Researcher: The target is a DUF4031 domain-containing protein: MTVYVDVLMNHGWKLRGHPTKNCHMFTDGDIEELHEMAEAIGMKRSWFQDKRIKHYDLHARRRQKAVELGAVEVSRREAVKIWQTLK

The starting nanobody, numbered sequentially like the target, is: QVQLVEYGGGSVQAGGYLRLSCVASGSTLGIAAMGWYRQAPGKERELVASIFRGGFSNYADSVKGRFTISRDNAKNTVYLQMNSLKPEDTAVYYCAAILRDEDAPLYWGQGTQVTVSS

A model of the two together, with the target as the first chain:
Amino acid sequence: MTVYVDVLMNHGWKLRGHPTKNCHMFTDGDIEELHEMAEAIGMKRSWFQDKRIKHYDLHARRRQKAVELGAVEVSRREAVKIWQTLK
Amino acid sequence: QVQLVEYGGGSVQAGGYLRLSCVASGSTLGIAAMGWYRQAPGKERELVASIFRGGFSNYADSVKGRFTISRDNAKNTVYLQMNSLKPEDTAVYYCAAILRDEDAPLYWGQGTQVTVSS
Repeated sequence: MTVYVDVLMNHGWKLRGHPTKNCHMFTDGDIEELHEMAEAIGMKRSWFQDKRIKHYDLHARRRQKAVELGAVEVSRREAVKIWQTLK
Repeated sequence: QVQLVEYGGGSVQAGGYLRLSCVASGSTLGIAAMGWYRQAPGKERELVASIFRGGFSNYADSVKGRFTISRDNAKNTVYLQMNSLKPEDTAVYYCAAILRDEDAPLYWGQGTQVTVSS
């Protein structure tokens, strides 16, 4: 199982009116691994972004929880390389 | 509330093996994942392996290929098979349970000592 989280960045999202940093959580393996991680860190399945890069958007607390559960932290450069393998 | 009890720690020579078990009791239906963590003296606690309700598992790079996490849902028990043990594996090993509720804390066992001598 390999689930990745990239770098927290300002992507224009707000939580209760406050700007917040988010990262992407994604996988290069079985998509059900991503959903299992999302459930474990308290996310709803409906928050899944079924885009070219299938992912969830995490704020800092959820990102930390995912890392505690085994998500692999990647830099922006590393994330782009992984995304290029997803077709 | 969830209570976790670890079994199976001990002393072994390098190259040997041990099997840890962790029995969960109490309100176990909300558990989304269980895991093994370890803490060596002077170091931070680190993830060793985790297993999710759906059966997927994660491993630290330092233990991949040597350790295997598994579970028996009927017994609410998670196992860690530790093969090819090295002195660097010496630590207190803790079982943890992770609940689906994002606000819930992780639940921890009391820990079991694993000592690997050369």

Modeller: All structures and binding changes here are computed predictions, with no laboratory measurement behind them.

Researcher: The first trial makes G54R and F56I in the binder's CDR2. G54's backbone hydrogen-bonds to target E36, and F56 rests against target E32, E33 and E36. What happens?

Modeller: The pair is predicted to be tolerated, and the starting design remains the reference. R54 keeps the backbone bond and leans on E36, while I56 no longer reaches E32. Binder R53 gains a salt bridge to target E39, so gains and losses may cancel.

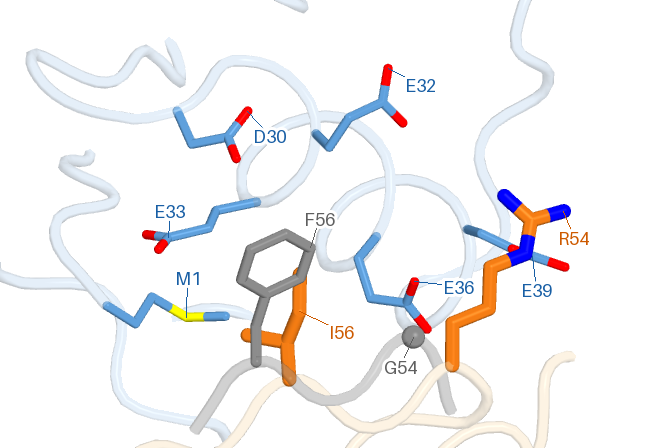
G54R and F56I near target E32, E33 and E36, with old side chains gray, new ones orange and target residues blue. Throughout, dashed lines are the polar contacts of just the one model drawn; the text follows the consensus of the predictions, so the two can differ.

Researcher: What about F52L with N58Y, also in CDR2? F52 touches target E36, M37, A40 and L69, while N58 contacts G70 and hydrogen-bonds to L69's backbone.

Modeller: The modelled interaction gets stronger, making this the reference. L52 keeps only E36 and L69, but Y58 hydrogen-bonds to E33 and lies against E33 and M37. Tyrosine plausibly suits this mixed acidic and greasy surface, though either mutation could be responsible.

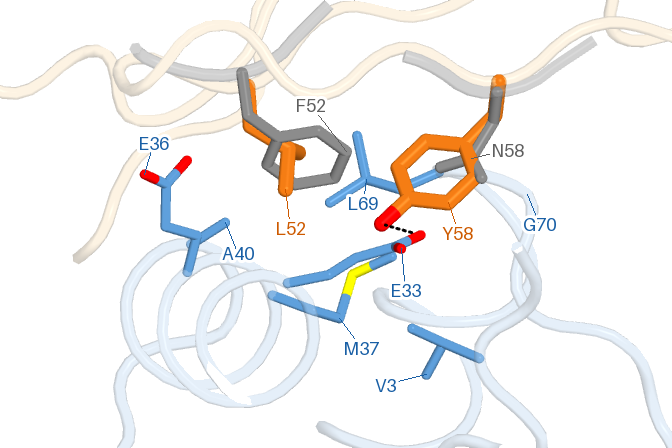
F52L and N58Y beside target E33, E36, M37 and L69.

Researcher: And S50M? This CDR2 serine sits against target L69 and hydrogen-bonds to its backbone.

Modeller: It is predicted to be very damaging, with no reliable binding arrangement emerging. Methionine removes the hydroxyl and probably crowds a tight spot.

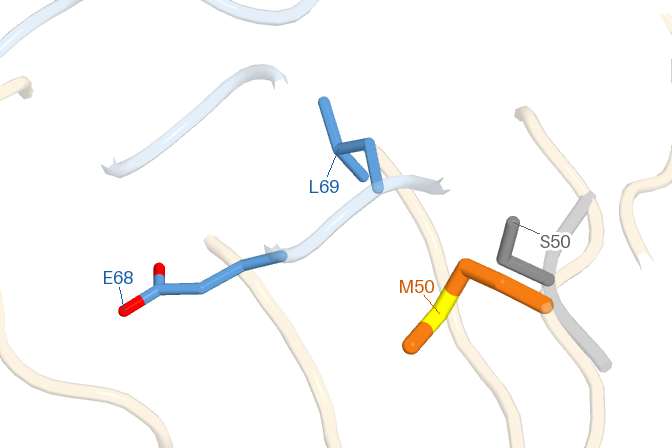
S50M beside target E68 and L69.

Researcher: How does S50W fare, replacing that same contact with target L69?

Modeller: The modelled interaction gets far weaker, and the binder's placement is again uncertain. Both replacements suggest a need for something small and polar, so serine stays.

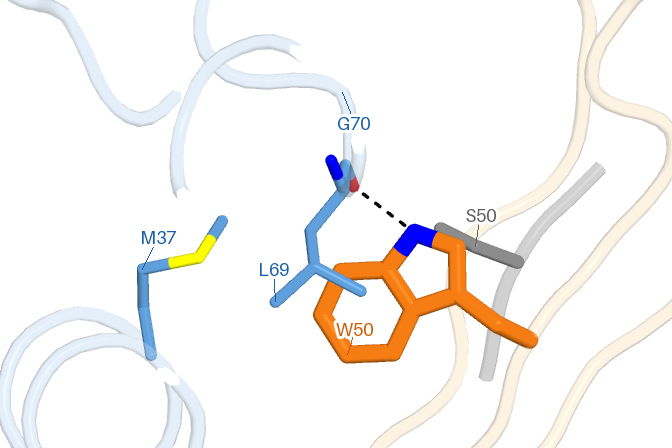
S50W near target M37, L69 and G70.

Researcher: In CDR3, what do D101S and P105I do? D101's backbone hydrogen-bonds to target K65, and P105 has no consistent contact.

Modeller: Together they are predicted to be highly advantageous, and both enter the reference. Yet S101 only grazes target G42, and I105 makes no lasting contact. Elsewhere, binder R53 pairs with target E39, F56 reaches target D30, and E102's backbone bonds to target R62, while some contacts with L69 and K65 disappear. Replacing proline and removing a charge may let the loop settle differently.

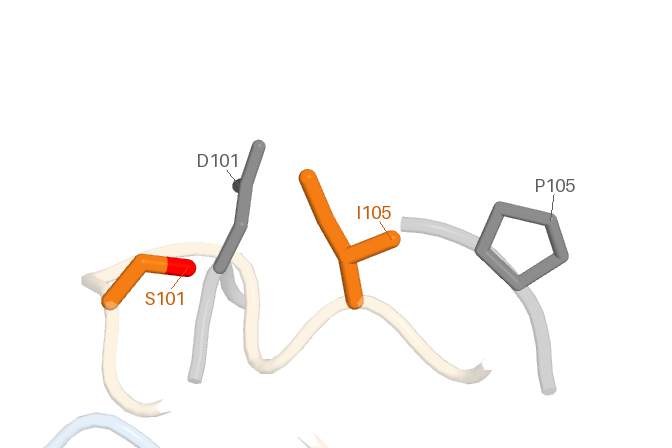
D101S and P105I, with no target residue close enough to draw.

Researcher: Next is A32S in CDR1, with Y58I. A32 touches target A40; Y58 now covers target E33, M37 and G70, hydrogen-bonding to E33.

Modeller: The predicted interaction is much weaker. S32 adds a bond to A40's backbone, but I58 retains only G70. Losing the tyrosine's reach and hydroxyl is a likely cause, though A32S may contribute.

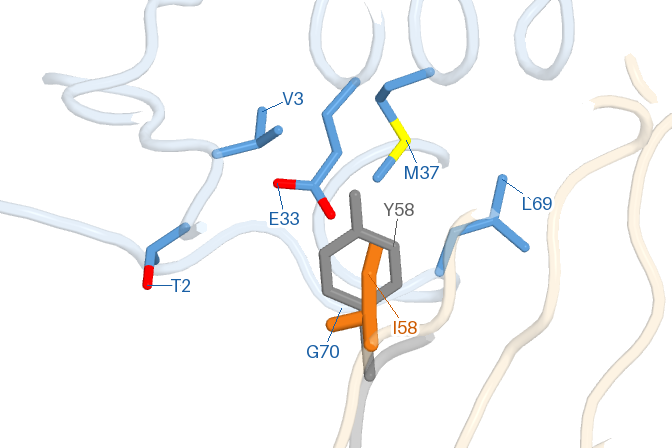
Y58I near target E33, M37 and G70.

Researcher: What of G54N with F56H? G54's backbone bonds to target E36, and F56 spans target D30, E32, E33 and E36.

Modeller: The prediction is heavy damage, with no dependable docked structure. Histidine may cover that surface less well, or asparagine may disturb the loop; the two cannot be separated.

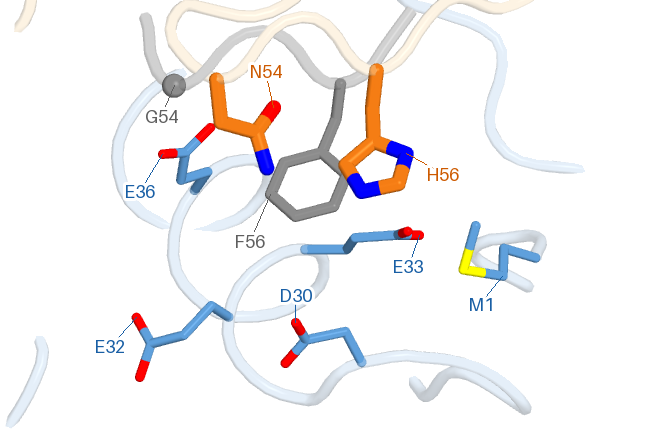
G54N and F56H near target D30, E32, E33 and E36.

Researcher: Suppose Y58H accompanies E102P in CDR3. Y58 bonds to target E33 and touches M37 and G70; E102's backbone bonds to target R62.

Modeller: The modelled interaction is about unchanged, so the reference stands. H58 loses M37 but keeps the E33 bond, and P102 merely brushes target I41, G42, R61 and R62. Another hydrogen-bonding ring can apparently stand in for tyrosine.

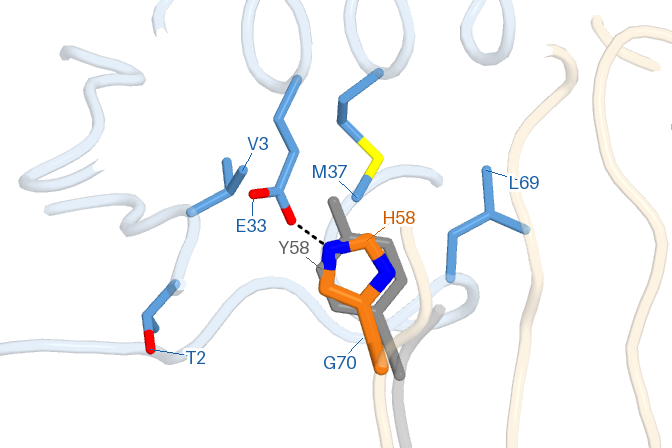
Y58H near target E33, M37 and G70.

Researcher: And Y58H with A104Q, giving up the same tyrosine? A104, in CDR3, nestles against target I41 and K65, with a backbone bond to K65.

Modeller: This pair is predicted to be severely damaging. Q104 keeps those contacts and adds a bond to I41's backbone. H58 still bonds to E33 but no longer lies against it, and binder E102 loses target R62. Since Y58H was tolerated with another partner, suspicion falls on glutamine's bulk shifting the loop.

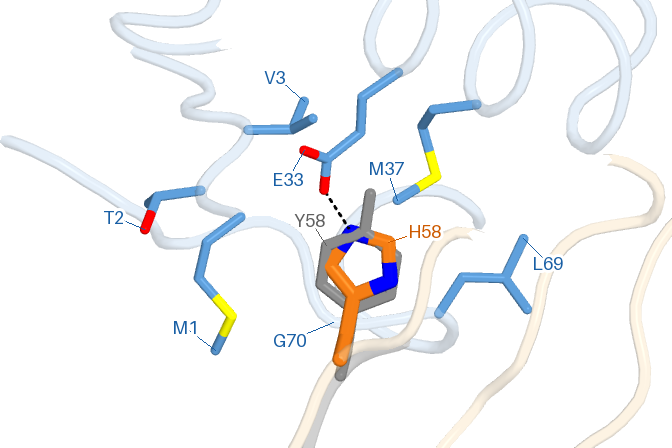
Y58H beside target V3, E33, M37 and G70.

Researcher: How about Y58K with I98V? Y58 contacts target E33, M37 and G70, and I98 in CDR3 touches target L69.

Modeller: Modelled binding gets far weaker, leaving no trustworthy pose. Lysine lacks the ring and valine shortens a hydrophobic contact; either might matter.

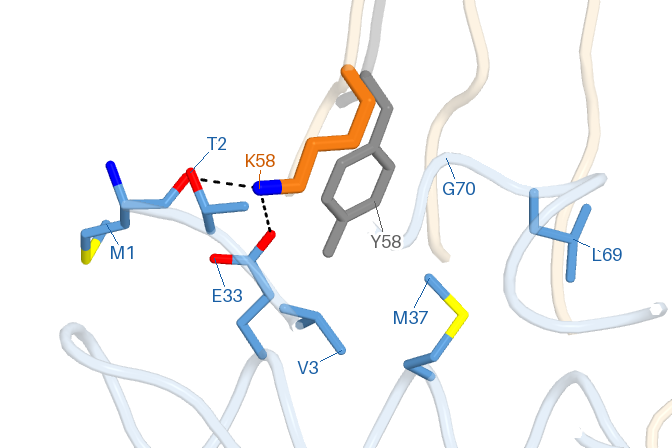
Y58K near target E33, M37 and G70.

Researcher: What if G54N joins A104Y? G54 has its backbone bond to target E36, and A104 contacts target I41 and K65.

Modeller: A large weakening is predicted. N54 touches E36 without the bond. Y104 hydrogen-bonds to target E68 but loses I41 and the backbone bond to K65. Both larger side chains may displace close backbone contacts.

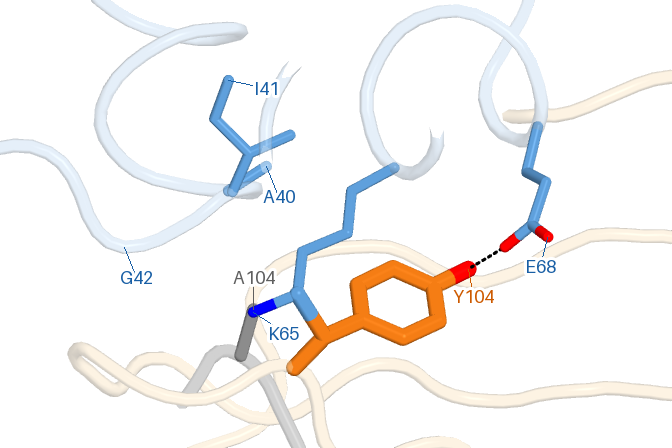
A104Y near target I41, K65 and E68.

Researcher: What does L52I do alone? L52 currently sits against target E36 and M37.

Modeller: It is predicted to be strongly damaging. I52 touches the same residues, but binder G54 loses its bond to E36 and F56 loses target D30, despite gains elsewhere. Isoleucine branches closer to the backbone, which may distort CDR2.

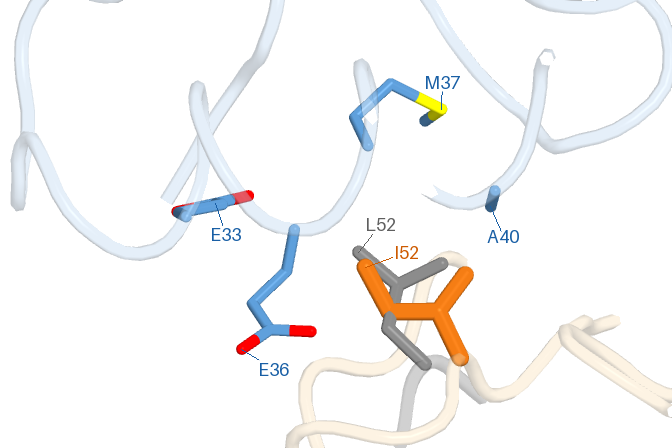
L52I beside target E36 and M37.

Researcher: And L106F in CDR3, where the leucine has no regular target contact?

Modeller: That is predicted to be advantageous, and it joins the reference. F106 reaches target L69, so the larger ring probably adds hydrophobic burial that leucine could not.

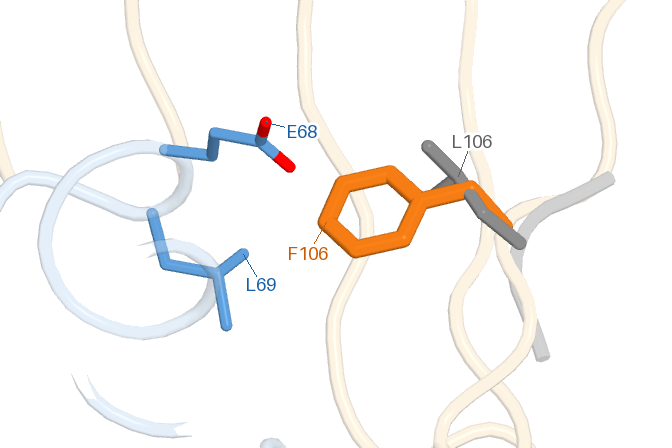
L106F beside target E68 and L69.

Researcher: Consider L52K with F56R. L52 touches target E36 and M37, and F56 lies over the target's acidic D30, E32, E33 and E36.

Modeller: The modelled interaction gets much weaker, and no convincing complex forms. Complementary charge seems a poor substitute for packing against methionine and the glutamates' carbon stems.

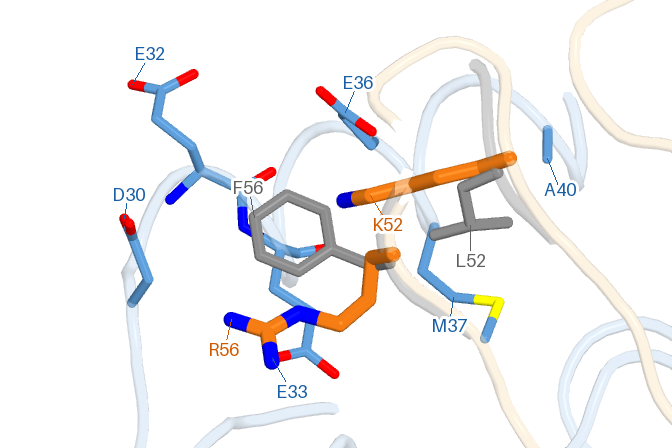
L52K and F56R overlaid on the reference pose, near target D30, E32, E33, E36 and M37.

Researcher: What about Y58M alone, replacing the ring that bonds to target E33 and touches M37 and G70?

Modeller: It is predicted to be damaging. M58 contacts target M37, L69 and G70 but abandons E33, and binder E102 loses target R62. Hydrophobic contact alone appears insufficient here.

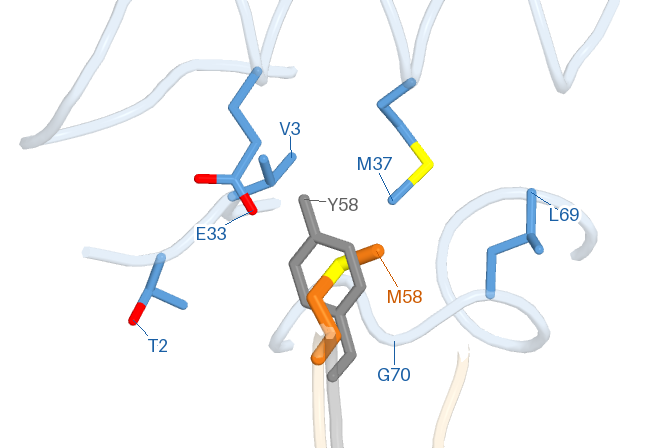
Y58M near target E33, M37, L69 and G70.

Researcher: How do R53Y and I98H fare? R53, in CDR2, forms a salt bridge with target E39, and I98 touches target L69.

Modeller: Predicted binding weakens sharply. Y53 has no stable contact. H98 still meets L69, but CDR3 trades contacts, with binder A104 losing target I41 and its bond to K65. The missing salt bridge and a more polar neighbour for L69 could both contribute.

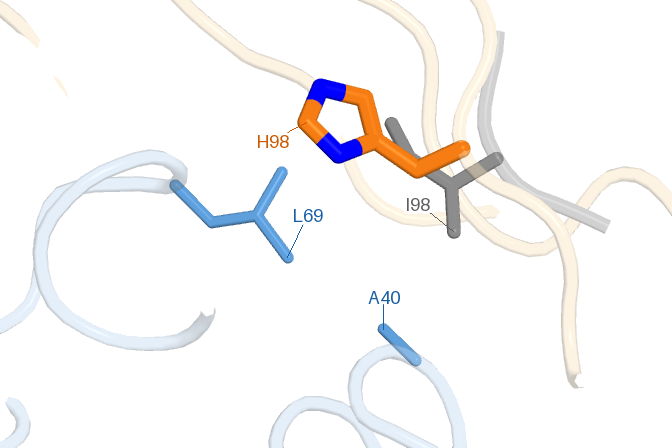
I98H near target A40 and L69.

Researcher: And F56N with Y58R? F56 covers target D30, E32, E33 and E36, while Y58 covers E33, M37 and G70.

Modeller: They are predicted to be very damaging. N56 hydrogen-bonds to E33 and R58 forms a salt bridge with it, but position 56 loses its other partners, and binder G54, E102 and A104 lose backbone bonds. The new polar links apparently cannot replace two aromatic rings.

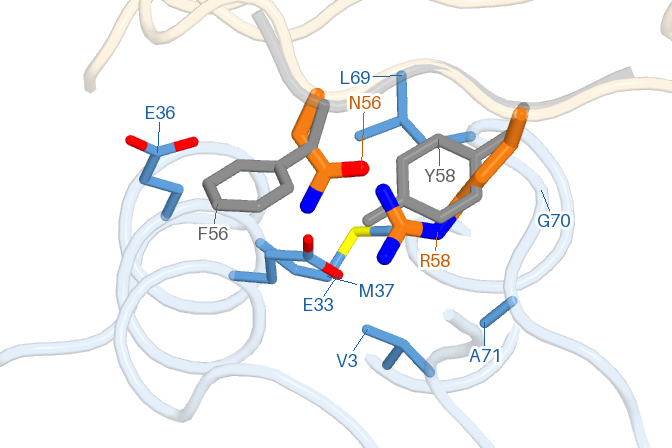
F56N and Y58R near target V3, E33, E36 and M37.

Researcher: Which design comes out best?

Modeller: The one carrying F52L, N58Y, D101S, P105I and L106F, whose interface is confidently modelled and predicted to be far stronger than the start's: QVQLVEYGGGSVQAGGYLRLSCVASGSTLGIAAMGWYRQAPGKERELVASILRGGFSYYADSVKGRFTISRDNAKNTVYLQMNSLKPEDTAVYYCAAILRSEDAIFYWGQGTQVTVSS

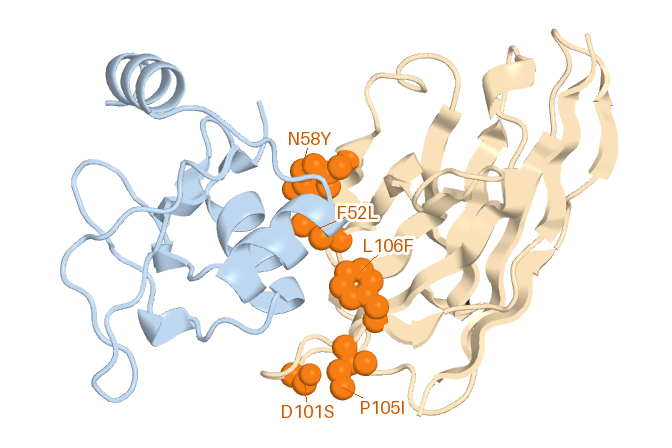
The final complex, with the target pale blue, the binder pale orange and changed side chains as orange spheres.

Researcher: What does this target want from a binder?

Modeller: The predictions favor close packing along the target's acidic helix: leucine at binder 52 against E36 and M37, phenylalanine at 56 over D30, E32, E33 and E36, and a hydrogen-bonding ring at 58 for E33. Binder R53 and R100 supply salt bridges to target E39.

Around target L69, they favor a small serine at binder 50, with hydrophobic I98 and F106. Binder A104 fits against target I41 and K65, and S101 with I105 seems to help indirectly.

They disfavor bulk at binder 50 and probably 104, isoleucine at 52, and exchanging the packing residues at 52, 56 and 58 for positive charges. Evidence from paired mutations is less certain, but extra hydrogen bonds repeatedly fail to rescue predicted binding when neighbouring contacts are lost.